The target is the flagellar protein FlgN from Planctomycetia, or possibly one domain of it. Its site is a largely helical surface where leucine, isoleucine and methionine lie among polar and charged side chains.

Target sequence: MNGNEVAALIQQRWEILDQLLSISRLQMTAIERGQMSELMRLLSEKQKPLNKLIELGNQIGVASADDSEDRYWDSNDIREQCRRQQDDCEKMNLELLAIEAECESKLSQNRDELRERLERVDSGWQAVSGYADHELHATSGGSLDLSSD

Starting design, a 69-residue minibinder with two helices: MDDPEDYLDDAAEWWSIQRGLLRKAITGPDPPDPDDLEELAERAEITAEKAKKAEEAFEKFEDELEEEE

This is the structural model for those sequences.
């Protein structure tokens, strides 16, 4: 595979990683705002770019299997651009993995906070139910009157 | 799966599977697990219905908290 073909694959990878980063940042916002519908939509939207990233990785892996430093390039400018895009992709890889890990942590935090809210509500009901240990319930005021006296 | 917590658990599980796939796509020669690809495709297909149900569950939960005294 010549250098122009490798450069085209690297450019496509860069574009897919940029798209995935954009989606992952929107996911972070959706999690912070508690927007479950938006989060699930973004998870679904992310699948096609991710599948393409896998395909590109296979194609680039095949192209790189022959370690050829004699690969043909139309110019040194194209060679250097390809190298810079590879460096950008490595940085984007790390950022994407970091954002994805933080999102997963925030989802776990949201679940834990929801569980705590539910537990506090249940504990409040138990305390009220303990005072309203009468078989007869009148209107809300009547039951509480019996409890206070 | 009507509790808001169950929808968060489901989203976290979905996220974990996708992140594993992303990690393989970025780092490795290892091919994706076909079972993971099938599950992710399945989740993507039913997302609109599940997202609507999740939104409704969270709205009902918040409404119930506001009505309690």
């Amino acid at each position: 595979m010549n250098g122009n073909e490798v450069a085209a694959l690297i450019q496509q990878r860069w574009e897919i990683l940029d798209q995935l980063l954009s989606i992952s940042r929107l996911q972070m916002t959706a999690i912070e705002r508690g927007q479950m519908s938006e989060l699930m939509r973004l998870l679904s939207e992310k699948q096609k770019p991710l599948n393409k990233l896998i395909e590109l990785g296979n194609q680039i892996g095949v192209a790189s299997a022959d370690d050829s430093e004699d690969r043909y390039w139309d110019s040194n400018d194209i060679r250097e651009q390809c190298r810079r895009q590879q460096d950008d992709c490595e940085k984007m890889n790390l950022e994407l993995l970091a954002i994805e890990a933080e999102c997963e942590s925030k989802l776990s935090q949201n679940r834990d906070e929801l569980r705590e809210r539910l537990e506090r509500v249940d504990s409040g009901w138990q305390a009220v139910s303990g005072y309203a240990d009468h078989e007869l319930h009148a209107t809300s005021g009547g039951s509480l009157d019996l409890s206070s006296d | 799966m009507d509790d808001p917590e169950d929808y968060l658990d489901d989203a976290a599980e979905w996220w974990s599977i996708q992140r594993g796939l992303l990690r393989k796509a970025i780092t490795g020669p290892d091919p994706p697990d076909p079972d993971d690809l099938e599950e992710l495709a399945e989740r993507a297909e039913i997302t609109a219905e599940k997202a609507k149900k999740a939104e409704e569950a969270f709205e009902k939960f918040e409404d119930e908290l506001e009505e309690e005294e």

All structures and outcomes here are computed, so they are plausible predictions that no measurement has confirmed. Each mutant is made from the best design so far, the incumbent, and compared with it.

Predicted affinity after E5D stands about level with that of the starting design, which remains the incumbent. In the binder's first helix, Glu5 forms a salt bridge with target Arg115, whereas the shorter aspartate rests against target Leu118. That bridge appears dispensable here.

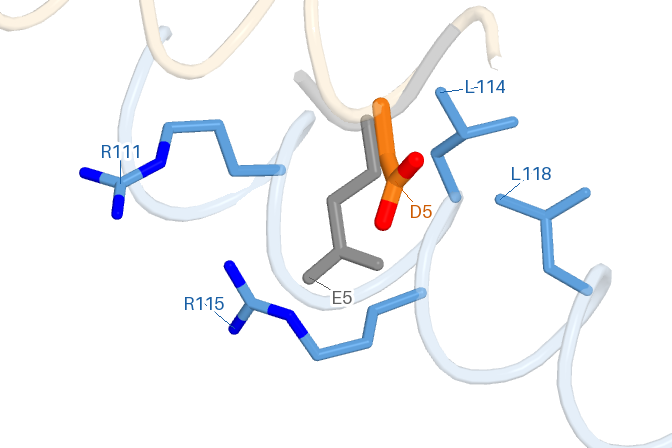
E5D, with the old side chain in gray, the new one in orange, and target Arg111, Leu114, Arg115 and Leu118 in blue. Here and below, any dashes link polar atoms that lie close in one sampled model; a bond that most other predictions lack is treated as absent in the text.

If you make A25W, predicted binding goes down sharply. Ala25, in the first helix, fits against target Leu53 and Ile54, and with tryptophan there the binder cannot be placed reliably. The indole probably needs more room than this patch offers.

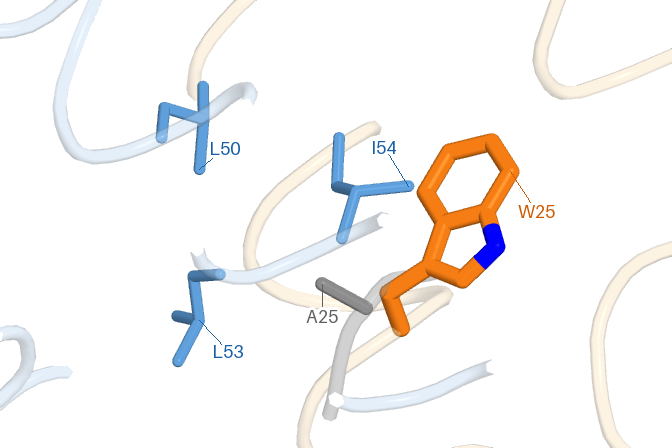
A25W beside target Leu50, Leu53 and Ile54.

The L40A mutant's modelled affinity stays roughly level, and the incumbent is kept. Leu40, in the second helix, leans on target Gln47, which alanine hardly reaches. Binder Leu21 also loses touch with target Ile54, so neither contact seems essential.

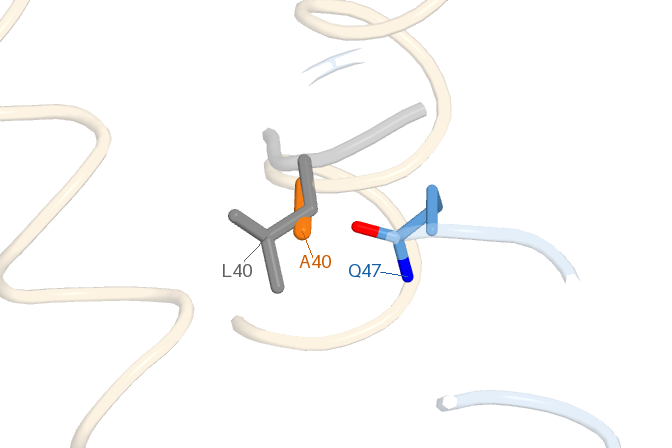
L40A beside target Gln47.

Computed affinity after Q18K stands far below the incumbent's. From the first helix, Gln18 hydrogen-bonds to the target's Lys46, Gln47 and Leu43 backbone. Lysine leaves no dependable binding arrangement, perhaps because it cannot reproduce the amide's bonds and brings positive charge near target Lys46.

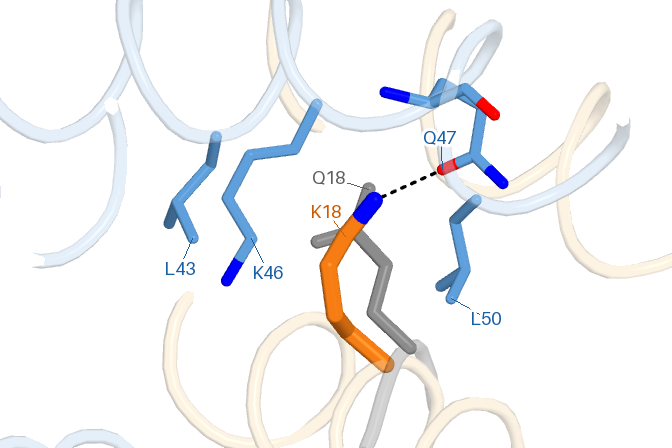
Q18K among target Leu43, Lys46, Gln47 and Leu50.

If you make Q18L instead, predicted binding goes down. Leucine touches target Leu43 but forms none of glutamine's hydrogen bonds, and the binder shifts. The milder loss than with lysine suggests that this spot prefers an amide and tolerates a neutral replacement better than a positive one.

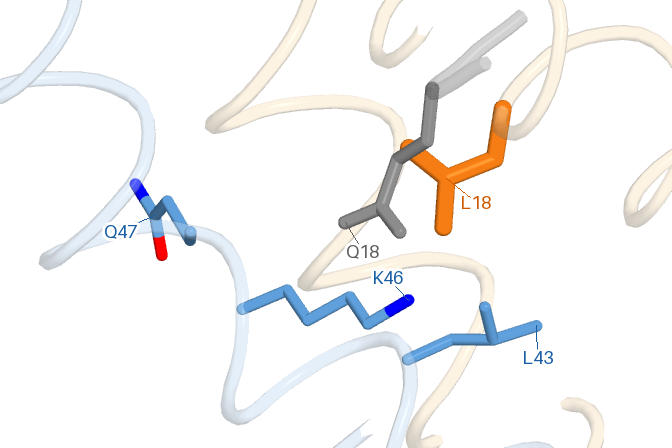
Q18L with target Leu43, Lys46 and Gln47.

The L21M mutant's affinity is expected to stay about level, leaving the incumbent in place. Leucine and methionine both reach from the first helix to target Leu50 and Ile54, so either hydrophobic side chain seems adequate.

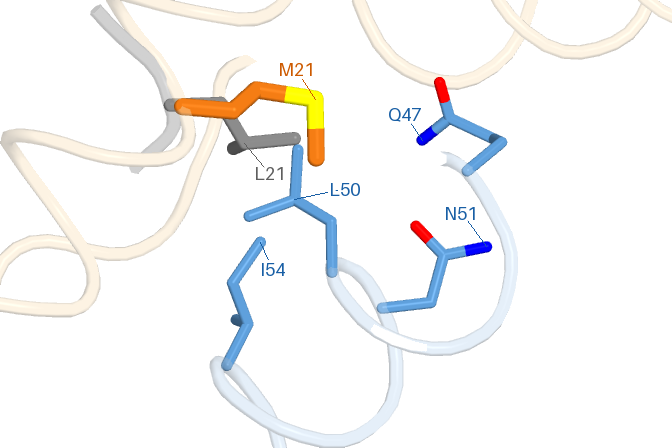
L21M near target Gln47, Leu50, Asn51 and Ile54.

Predicted affinity after P4F stands below the incumbent's. Pro4, at the start of the first helix, only grazes target Leu114, while phenylalanine settles against it. However, binder Gln18 loses its hydrogen bond to target Gln47 and binder Leu21 leaves target Ile54, which may outweigh the local gain.

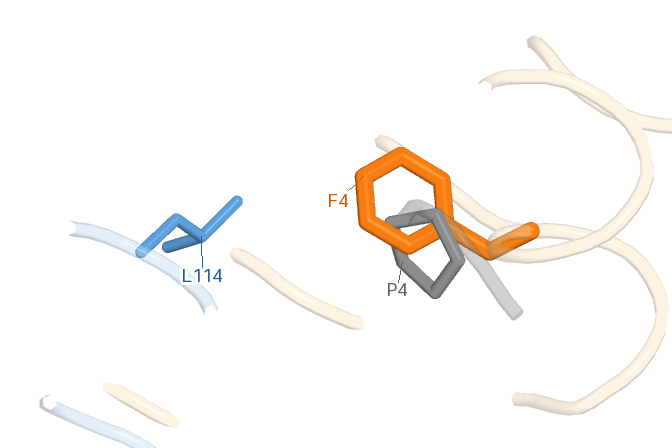
P4F beside target Leu114, with the old binder overlaid on the new pose.

If you make P32S, predicted binding goes up, and this mutant becomes the incumbent. Pro32, in the loop between the helices, lies against target Ile54, whereas serine has no lasting target contact. Elsewhere, binder Leu8 meets target Arg115 and binder Gln18 nestles against target Leu43, while other contacts lapse. The local change does not explain the gain, though a more flexible loop might help the helices settle.

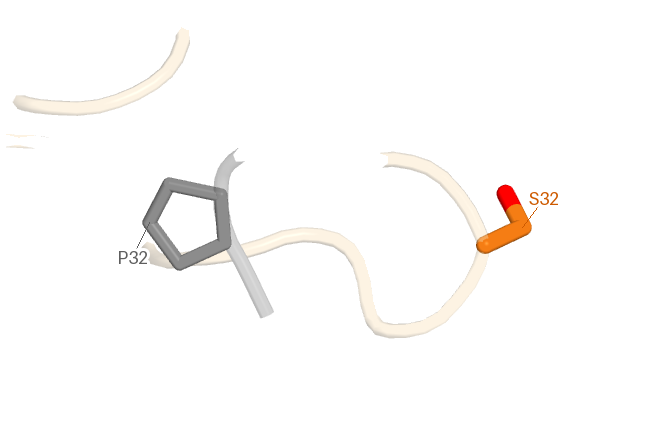
P32S, with the old binder overlaid on the new pose and no target residue near enough to draw.

The F58W mutant's modelled affinity sinks far below the incumbent's. Phe58, in the second helix, sits among target Met36, Ser37, Met40 and Leu118. Tryptophan yields no trustworthy placement of the binder, suggesting that this pocket cannot take the larger ring system.

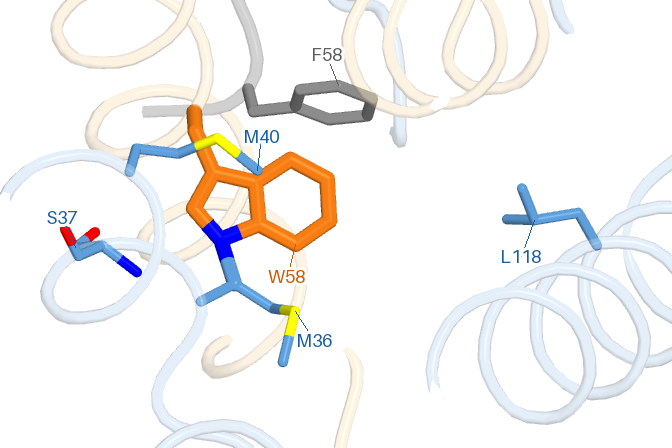
F58W among target Met36, Ser37, Met40 and Leu118.

Predicted affinity after L22T stands far above the incumbent's, so the mutation is carried forward with P32S. In the first helix, Leu22 contacts target Leu50, Leu96 and Glu100. Threonine keeps those neighbors and adds a hydrogen bond to Glu100, so its methyl and hydroxyl probably suit this partly nonpolar, partly charged patch. The binder also repositions, which may contribute: its Pro4 reaches target Leu118 and Glu119, and its Trp14 hydrogen-bonds to target Ser44.

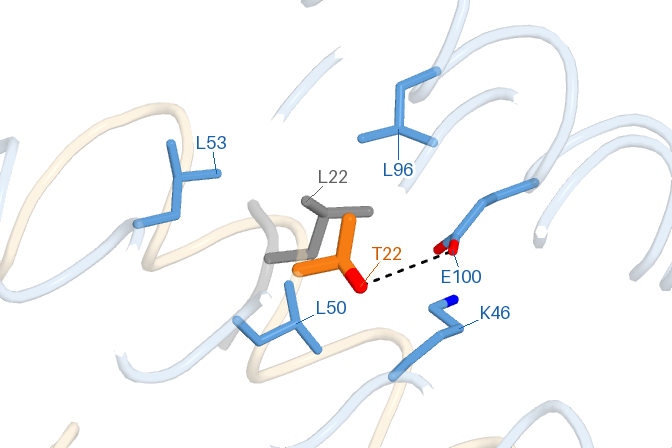
L22T among target Lys46, Leu50, Leu53, Leu96 and Glu100.

If you make R43T, computed binding goes down. Neither side chain holds a stable target contact from this second-helix position, yet the binder moves and its Pro4 leaves target Glu119 and Asp122. The cause may be indirect, since threonine favors a helix less than arginine does.

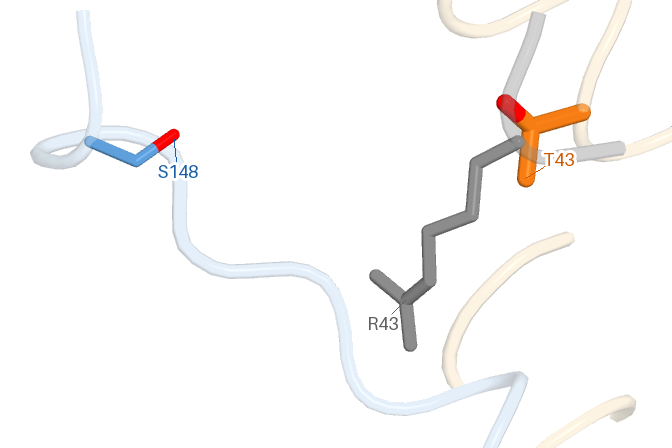
R43T with target Ser148.

The A11L mutant's predicted affinity falls far below the incumbent's. Ala11, in the first helix, tucks against target Met40, while leucine only brushes target Met36, Leu39, Met40 and Leu43. The binder shifts and its Glu5 loses the salt bridge to target Arg115. The added bulk probably prevents a close approach.

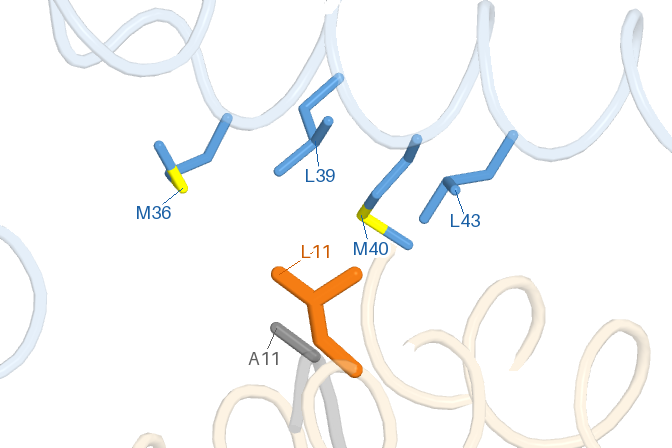
A11L among target Met36, Leu39, Met40 and Leu43.

Modelled affinity after Y7F stands far below the incumbent's. Neither ring engages the target consistently from this first-helix position, so direct contacts do not explain the loss. The binder moves and its Trp15 loses a hydrogen bond to target Glu104. The tyrosine hydroxyl may help maintain the binder's own shape.

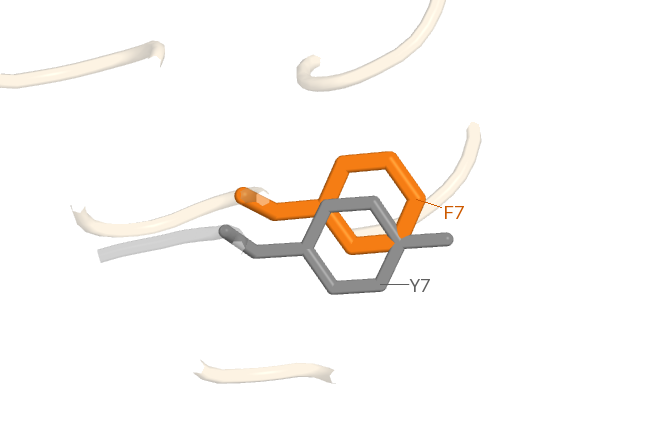
Y7F, with no target residue near enough to draw.

If you make L8M, predicted binding stays about the same, and the incumbent is retained. Leu8, in the first helix, lies along target Arg115 and Leu118, while methionine meets target Arg111 and Leu114. The exchange appears to be an even one.

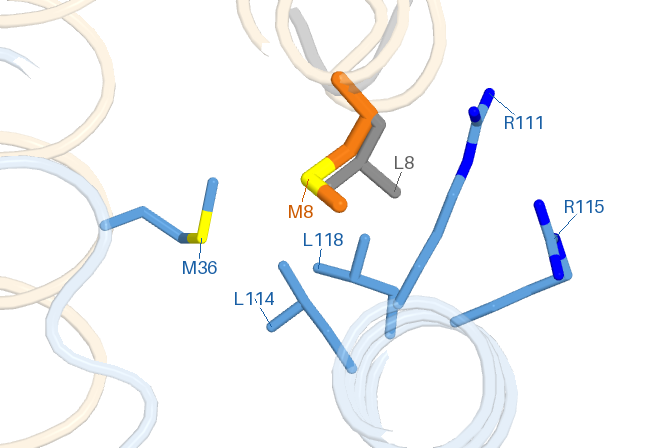
L8M near target Met36, Arg111, Leu114, Arg115 and Leu118.

The R23Y mutant's affinity is expected to sink far below the incumbent's. Both side chains touch target Leu97 from the first helix, so that contact does not account for the drop. The binder shifts, its Trp15 gaining neighbors while its Trp14 loses the hydrogen bond to target Ser44 and its Pro4 leaves target Glu119 and Asp122. The rigid ring may impose a poorer overall fit.

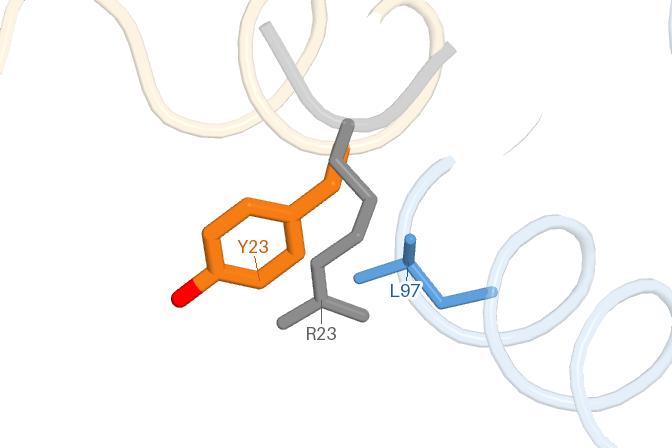
R23Y beside target Leu97.

Predicted affinity after W15A stands far below the incumbent's. Trp15, midway along the first helix, spans target Leu43, Glu100, Cys103, Glu104 and Leu107 and hydrogen-bonds to Glu104. Alanine scarcely reaches Leu43 and Leu107, and the binder shifts, consistent with the loss of a central anchor.

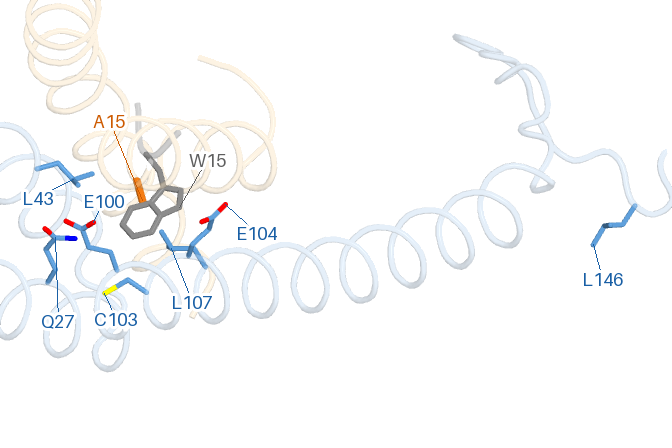
W15A among target Gln27, Leu43, Glu100, Cys103, Glu104 and Leu107.

The best design overall is P32S/L22T, which has a confidently modelled interface and is predicted to bind far better than the starting design.

Final sequence: MDDPEDYLDDAAEWWSIQRGLTRKAITGPDPSDPDDLEELAERAEITAEKAKKAEEAFEKFEDELEEEE

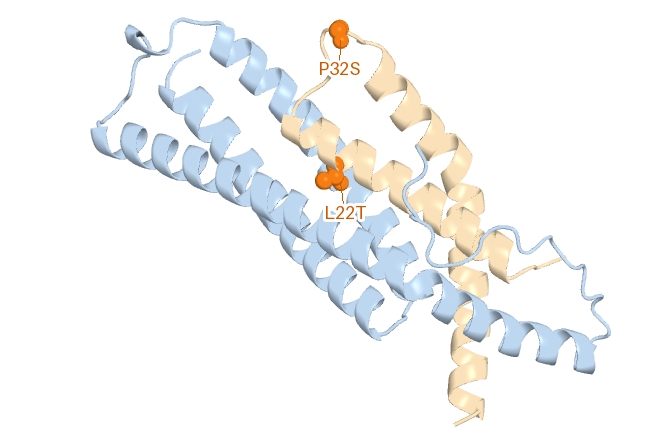
The whole final complex, with the target pale blue, the binder pale orange and the side chains changed by P32S/L22T as orange spheres.

The predictions favor a binder whose first helix carries a large aromatic anchor, Trp15, between target Leu43 and the stretch from Glu100 to Leu107. They also favor a neutral amide at binder position 18 and threonine at 22, where a hydroxyl can reach target Glu100. Binder positions 11 and 25 do better as small alanines, and position 58 as phenylalanine against target Met36 and Met40. Around this core, the model pairs binder Glu5 and Asp9 with target arginines, and binder Arg19 with target Glu104. Binder positions 8 and 21 accept leucine or methionine, and loop position 32 prefers serine to proline.

In the binder, the predictions argue against added bulk at positions 4, 11, 25 and 58, lysine or leucine at 18, tyrosine at 23, and trimming Trp15 to alanine. They also favor keeping binder Tyr7 and Arg43, whose replacement lowers expected binding even though neither holds on to the target directly.